Researcher: The target is a cytidyltransferase-like domain-containing protein from the Parcubacteria group: MKNLGDRNICLKVIGNMRDLLFNCQAIKTNGCEKMVLTTGAFDVLHDGHFRYLNHAKSLGDVLVVGINDDDFVKKIKGPDRPYYNQQARALSLSEFDCVDMVYIFSFEEQVELIEIVEPKFFVMSESSHRKPTERKHQIDTVIKLGGKIVMLPPFSDIHSTDIIKELRAKG

The starting design is a 69-residue minibinder: QSKSELMERLSGDGSTPSFEEALEELASLIEFIKEQGKPISLEDLRKIVEKVQAGDSLEEIKEFLKSLQ

Computed backbone of the complex, before any changes:
């Protein structure tokens, strides 16, 4: 099943922006109007990610998680990242009950993703590698569309970078 | 801007002449279900979207909707 194309691999992982738009429109027409969006690498998952995603989901009706594609992660975190490729990261996130849809997006698609989802809440982490000034176009787009920015504190002292350093030191 | 311009761009290269028709059909089907008084789970909604995008006939989709009962 997972090798038969995007539509049959995982119902939560959406394979292209046209399909993402159709799903978001369907969700809104069905009456689920509080779309929540959060984005990031979500590389080596830990309990902090789980708590973060559950809190994000609690803000609305549907949680969409945008995963930086592999090239995007390399651009912001360097050539030795990500530890897990984008498909593995997307599948891991799709196993969380609180995650309703997963979309893998490129650096160039950052604003388009927001325009398609039209999030009521765009959730960002205070521990993010990227500062809010580096996300100005995303933030401005959310606000222009009538959404709100929600900053969440870190829910764990553990970071993926630290885990990855330990894994590589053992290996 | 925005959603209308983006939708036109995503379908405007002429590759899927059914894009707007599929959205209209999807909206009509969803409103039909809402008039029956029962919301659709997100999982079942995704399955309906798949059937519309695959070009399933309205009758096939209605039959699927009956199975949700």
């Amino acid at each position: 099943m997972k090798n038969l194309g995007d539509r049959n691999i995982c119902l939560k992982v959406i394979g292209n922006m046209r399909d993402l738009l159709f799903n978001c429109q369907a969700i809104k027409t069905n009456g689920c109007e509080k779309m929540v969006l959060t984005t990031g690498a979500f590389d080596v998952l830990h309990d902090g990610h789980f708590r973060y995603l559950n809190h994000a989901k609690s803000l609305g009706d549907v949680l969409v998680v945008g995963i930086n594609d592999d090239d995007f992660v390399k651009k912001i975190k360097g050539p030795d990242r990500p530890y897990y490729n984008q498909q593995a990261r997307a599948l891991s996130l799709s196993e969380f009950d609180c995650v309703d849809m997963v979309y893998i997006f490129s650096f160039e698609e950052q604003v388009e993703l927001i325009e398609i989802v039209e999030p009521k809440f765009f959730v960002m982490s205070e521990s993010s590698h990227r500062k809010p000034t580096e996300r100005k176009h995303q933030i401005d787009t959310v606000i222009k569309l009538g959404g709100k920015i929600v900053m969440l504190p870190p829910f764990s002292d553990i970071h993926s970078t630290d885990i990855i350093k330990e894994l590589r030191a053992k290996g | 801007q925005s959603k209308s311009e983006l939708m036109e761009r995503l379908s405007g290269d002429g590759s899927t002449p059914s894009f707007e028709e599929a959205l209209e059909e999807l909206a009509s089907l969803i409103e039909f279900i809402k008039e029956q008084g029962k919301p659709i789970s997100l999982e079942d909604l995704r399955k309906i979207v798949e059937k519309v995008q695959a070009g399933d006939s309205l009758e096939e989709i209605k039959e699927f909707l009956k199975s949700l009962q």

How does it sit on the target?

Modeller: The predictions cannot place it with confidence. Every structure and binding effect we discuss is computed, not measured. I call target residues "target"; all others are the binder's. The parent sequence is the best design so far.

Researcher: How does K3→Q, I30→M and E50→N look for binding?

Modeller: Unremarkable, with predicted binding about unchanged. The mutations remove charges from helices 1 and 3 and exchange hydrophobic side chains in helix 2, but the placement stays uncertain. The starting design remains the parent sequence.

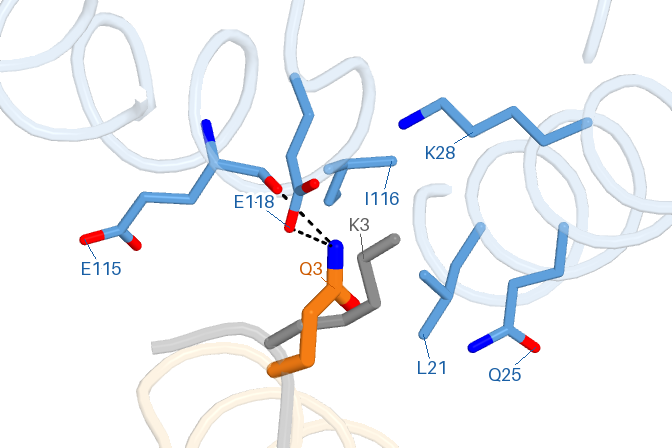
K3→Q near target L21, Q25 and E118, with the old side chain gray, the new one orange and target residues blue. In every panel, a dashed line is a polar contact in that particular model; the text counts only contacts that most of the models share.

Researcher: Is the M7→F, E25→M variant a better binder than the parent sequence?

Modeller: Yes, it is predicted to be better, and both mutations carry forward. A defined pose appears, with F7 in helix 1 against target L21, while M25 in helix 2 makes no steady contact. The ring may supply a hydrophobic anchor, though the two effects cannot be separated.

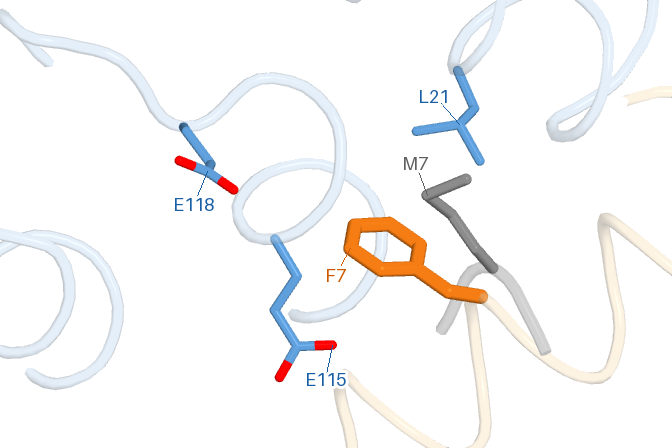
M7→F with target L21, E115 and E118.

Researcher: If R9→K, F19→R and L45→Q were the only differences, would binding remain the same?

Modeller: No, predicted binding falls sharply. In the parent sequence, R9 forms a salt bridge with target E112, F19 in helix 2 lies against target R18, L21 and F22, and L45 in helix 3 meets target A26, I27 and N30. Making both hydrophobic residues polar may be why the pose becomes uncertain.

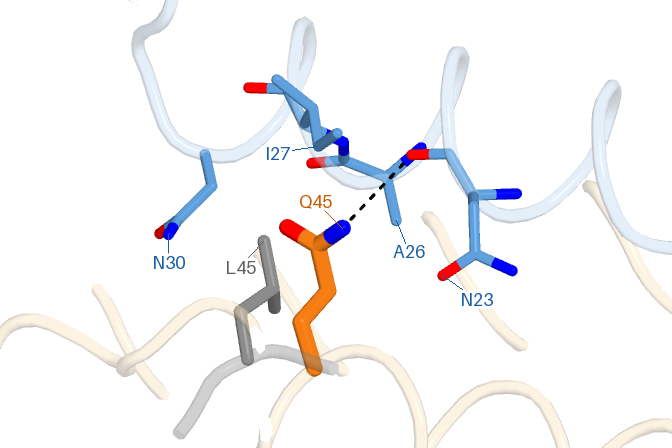
L45→Q with target N23, A26, I27 and N30.

Researcher: Do G12→E, S18→D and Q53→H give better affinity?

Modeller: No, poorer predicted affinity, without a reliable pose. Loop residues G12 and S18 originally graze target R18, while Q53 in helix 3 hydrogen-bonds to target D19 and rests on target F22. Losing glycine's flexibility could matter, but no mutation is isolated.

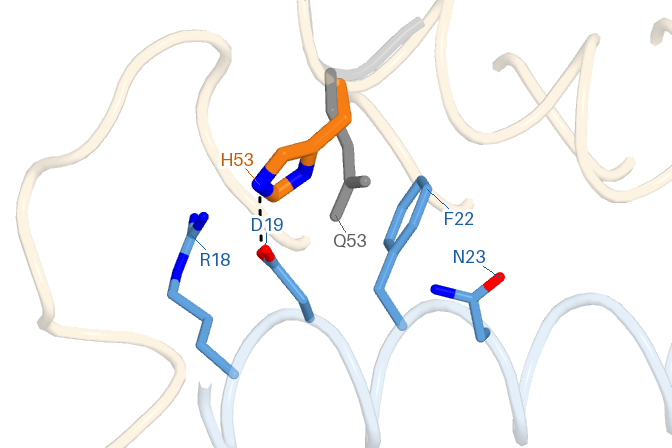
Q53→H with target R18, D19, F22 and N23.

Researcher: Would switching to R9→K, S18→D and F19→R improve our hit?

Modeller: No, it is a large predicted setback, and the binder cannot be placed. Lysine keeps the charge at position 9, so I suspect the loss of the F19 ring from target L21 and F22, at least in this parent's pose.

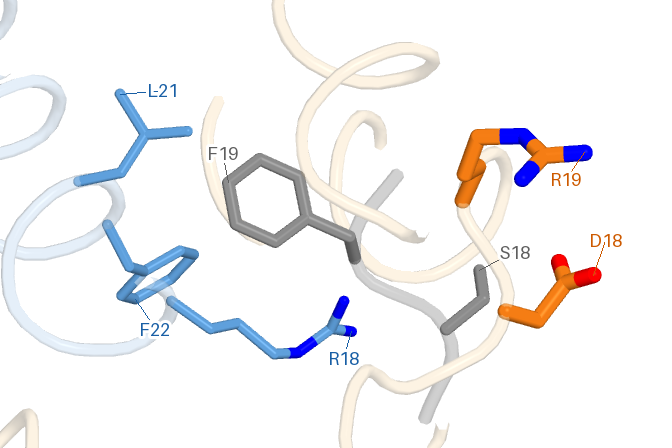
F19→R and S18→D laid onto the parent's pose, with target R18, L21 and F22.

Researcher: After L45→Q and Q53→H, does binding go down?

Modeller: Yes, predicted binding drops steeply, leaving no dependable pose. Both mutations alter helix 3's contact face. Glutamine plausibly suits the nonpolar patch at target A26 and I27 less well than leucine, although H53 may contribute.

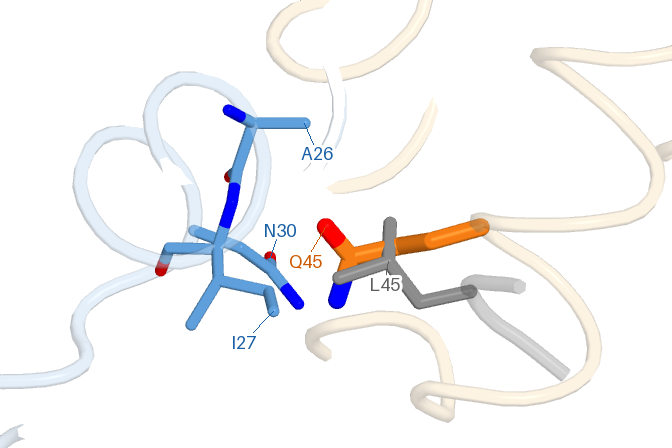
L45→Q with target A26, I27 and N30.

Researcher: How does G12→E, F19→R and E50→Q look?

Modeller: Very poor; modelled binding deteriorates greatly and the pose is unresolved. G12 and E50 only brush target R18 and L11, respectively, so F19 again has the most packing to lose.

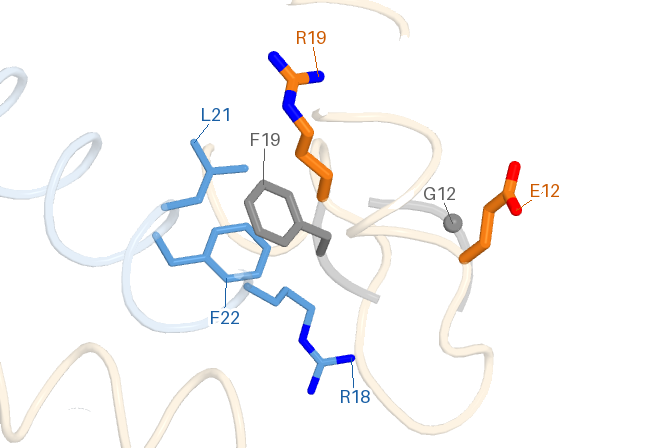
F19→R and G12→E with target R18, L21 and F22.

Researcher: Is the P17→M, L26→R variant a better binder?

Modeller: No, it is predicted to be far poorer, with no settled placement. Loop residue P17 only skims target R18, but L26 in helix 2 sits against target F22 and A26. A charge probably fits that nonpolar surface badly, and losing proline may also loosen the loop.

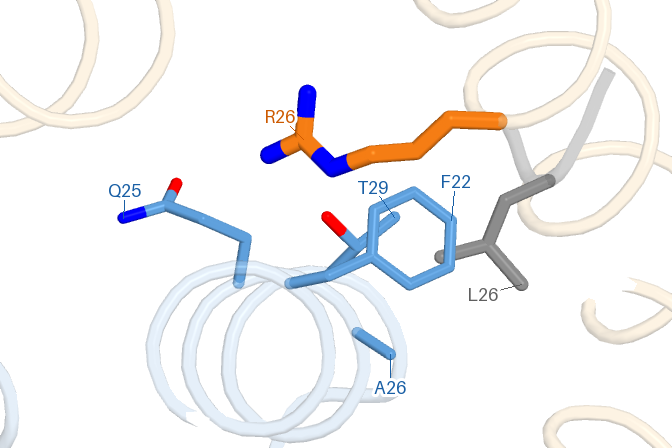
L26→R laid onto the parent's pose, with target F22, Q25, A26 and T29.

Researcher: With only R9→K, L45→Q and I48→F changed, would binding stay the same?

Modeller: No, it is expected to decrease, and the pose becomes unclear. I48 in helix 3 has no steady contact to lose, whereas R9 has its salt bridge and L45 its packing. Every variant containing L45→Q so far fares worse, suggesting that the leucine matters.

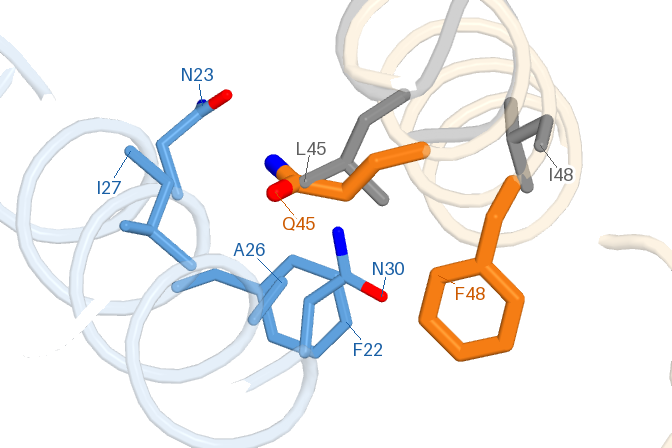
L45→Q and I48→F with target F22, A26, I27 and N30.

Researcher: Do A22→V, L23→Q and V52→A give better affinity?

Modeller: No, poorer computed affinity. All three original residues touch target F22. V22 still does, but Q23 instead hydrogen-bonds to target Q25, and A52 loses steady contact. L10 also lets go of target R18, L21 and I116. New contacts from L42 and V49 apparently do not compensate.

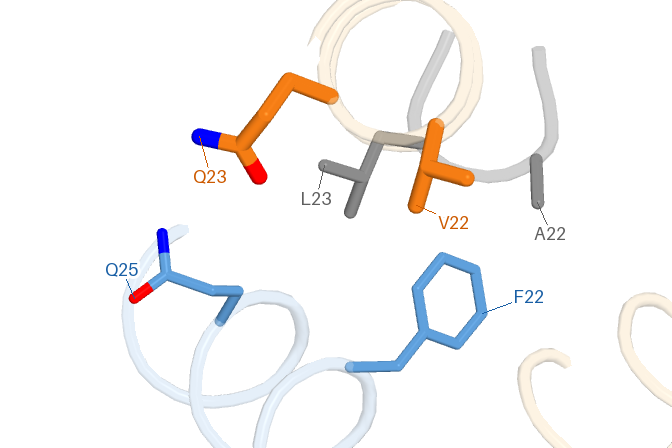
L23→Q and A22→V with target F22 and Q25.

Researcher: Would switching to F19→Y and R46→K improve our hit?

Modeller: No, a predicted setback, with an uncertain pose. Tyrosine adds a hydroxyl to a ring in hydrophobic contact. R46 in helix 3 lies against target K12 and hydrogen-bonds to the backbone of target D100, a geometry lysine may not reproduce. Either conservative change could be responsible.

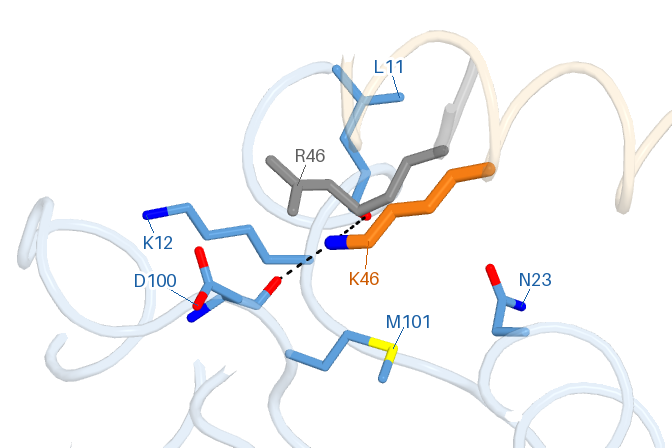
R46→K with target L11, K12 and D100.

Researcher: After A22→G and V49→L, does binding go down?

Modeller: Yes, predicted binding goes far down, and no clear pose remains. A22 and V49 both contact target F22. Glycine may destabilize helix 2, while the larger leucine may crowd the target's ring.

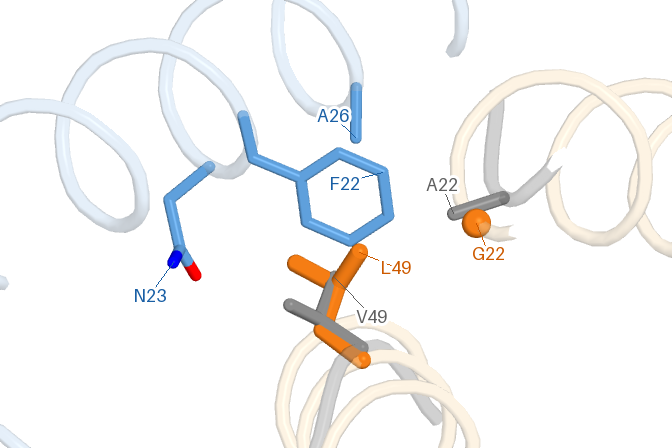
V49→L and A22→G with target F22, N23 and A26.

Researcher: How does S18→D, I48→F and Q53→H look?

Modeller: Very promising: predicted binding improves greatly, and this becomes the parent sequence. The pose shifts. F48 reaches target F22, and H53 keeps the contacts with target D19 and F22 while adding a hydrogen bond to target N23. D18 has no steady contact. L6 now meets target L21 and F7 meets target R18, while F19 leaves the interface. One possible cost is that D13 approaches the like-charged target D19. Each mutation also appears in an earlier, poorer variant, so the combination evidently matters.

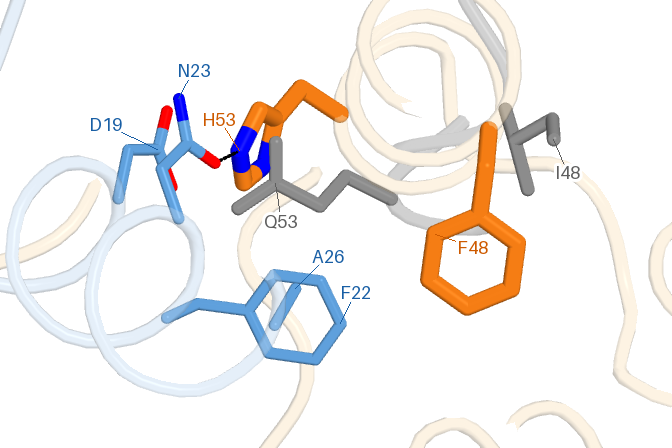
Q53→H and I48→F with target D19, F22, N23 and A26.

Researcher: Is the R9→G, S15→D, A54→S variant a better binder?

Modeller: No, it is modelled as poorer. Glycine removes the salt bridge to target E112 and may weaken helix 1. Positions 15 and 54 have no steady contact before or after. Nearby, L10 loses target L21 and I116, and T16 loses its hydrogen bond to target D19, suggesting a disturbed loop.

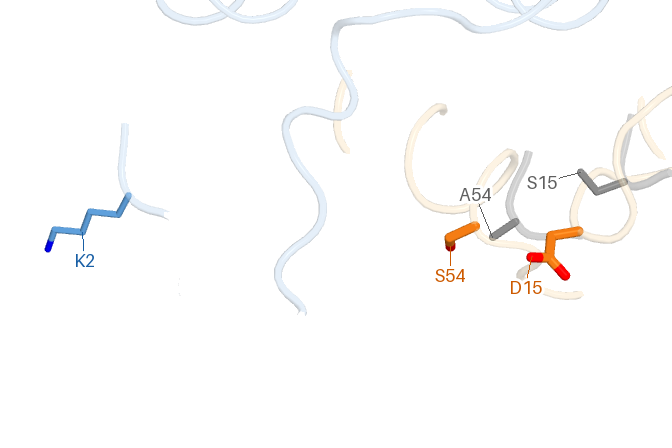
S15→D and A54→S with target K2.

Researcher: If E8→N, S15→R and P39→M were the only differences, would binding hold level?

Modeller: No, predicted binding decreases. Position 8 still grazes target R18, position 15 stays unengaged, and loop residue M39 keeps target N30 while adding target G31. K3 trades its salt bridge with target E118 for a hydrogen bond to target Q25. These contacts do not clearly explain the decline.

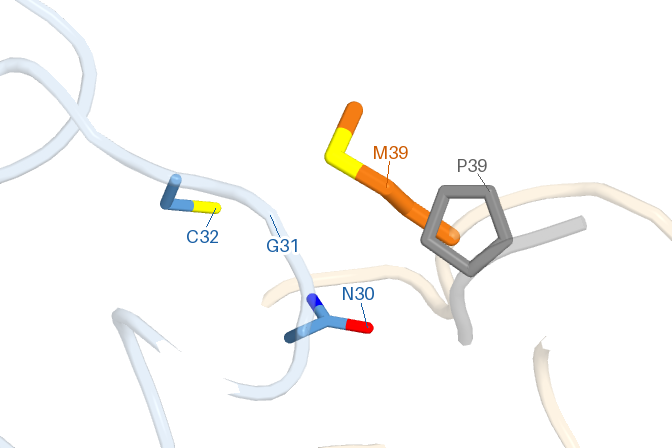
P39→M with target N30, G31 and C32.

Researcher: Do K3→A, F19→R and I30→K give better affinity?

Modeller: Yes, better predicted affinity, and all three carry forward. A3 keeps target Q25 but loses the salt bridge, K30 still meets target T29, and R19 brushes target R18. F7 gains target F22, S15 and T16 gain backbone hydrogen bonds to target D19, and D13 no longer sits near that acid. Arginine is probably tolerated now because F19 has no packing to lose in the shifted pose.

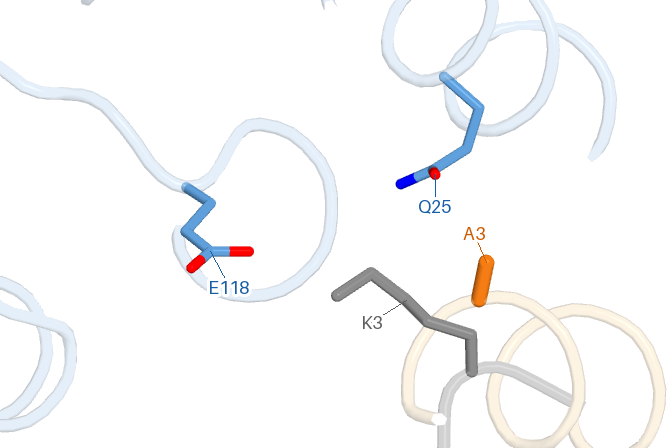
K3→A with target Q25 and E118.

Researcher: Would switching to R19→V and L26→A improve our hit?

Modeller: No, a major predicted setback. V19 brushes target R18 much as arginine does. However, L26 covers target F22, Q25 and A26, whereas alanine scarcely reaches the first of these. Loop hydrogen bonds to target D19 also disappear. Together with the L26→R variant, this suggests position 26 needs nonpolar bulk.

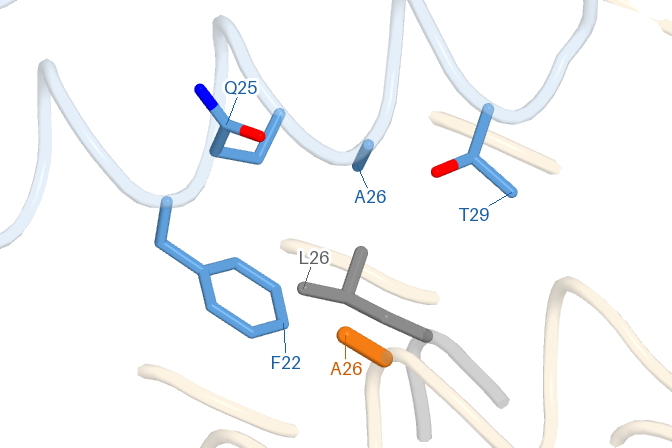
L26→A with target F22, Q25, A26 and T29.

Researcher: After L6→E, I33→V and I40→P, does binding go down?

Modeller: Yes, computed binding falls a long way. E6 loses target I116 and puts a charge against the hydrophobic target L21. The shorter V33 in helix 2 only skims target T29 and N30. Loop residue P40 retains the backbone hydrogen bond to target N30, so the other two seem likelier causes.

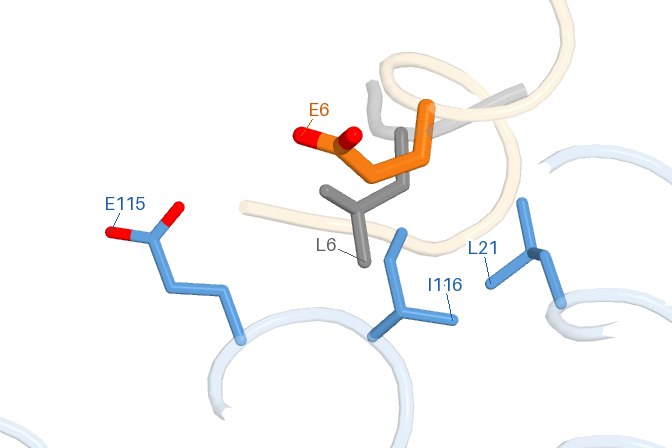
L6→E with target L21, E115 and I116.

Researcher: How does D18→E with L29→F look?

Modeller: Unremarkable, with predicted binding about level, so the parent sequence stays. E18 turns a glancing contact with target R18 into a salt bridge. F29 in helix 2 keeps target A26 and T29 and adds target N30, which I33 loses. The gains and losses may cancel.

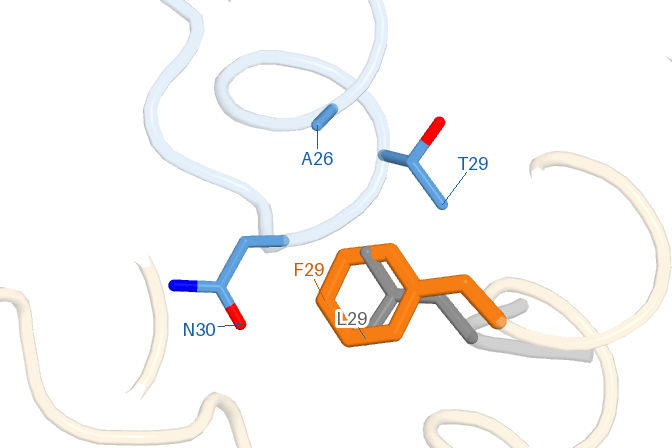
L29→F with target A26, T29 and N30.

Researcher: Which design is best overall?

Modeller: The one carrying K3→A, M7→F, S18→D, F19→R, E25→M, I30→K, I48→F and Q53→H. It has a confidently modelled interface and far better predicted binding than the start: QSASELFERLSGDGSTPDREEALEMLASLKEFIKEQGKPISLEDLRKFVEKVHAGDSLEEIKEFLKSLQ

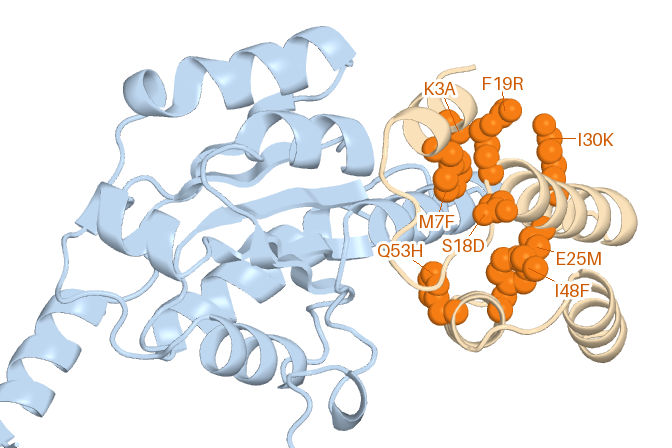
The final complex, with the target pale blue, the binder pale orange and side chains that differ from the start as orange spheres.

Researcher: What does this target want from a binder?

Modeller: The predictions favor hydrophobic cover along the target helix from M17 to N30. Target F22 is central, surrounded by aromatic F7, F48 and H53 and by nonpolar A22, M25, L26 and V52. L6 and L10 cover target L21, while L29, I33 and L45 cover the stretch from target A26 to N30. Around that core, they favor polar partners: S15 and T16 for target D19, H53 for target N23, the I40 backbone for target N30, and a positive R9 for target E112 and E115.

They disfavor charged or polar replacements at 6, 26 and 45, smaller side chains around target F22, and glycine at helical contact positions. These are inferences from grouped mutations, and they depend on the pose: as position 19 suggests, a charge that is unwelcome in a packed site can be accepted once that site moves to the edge.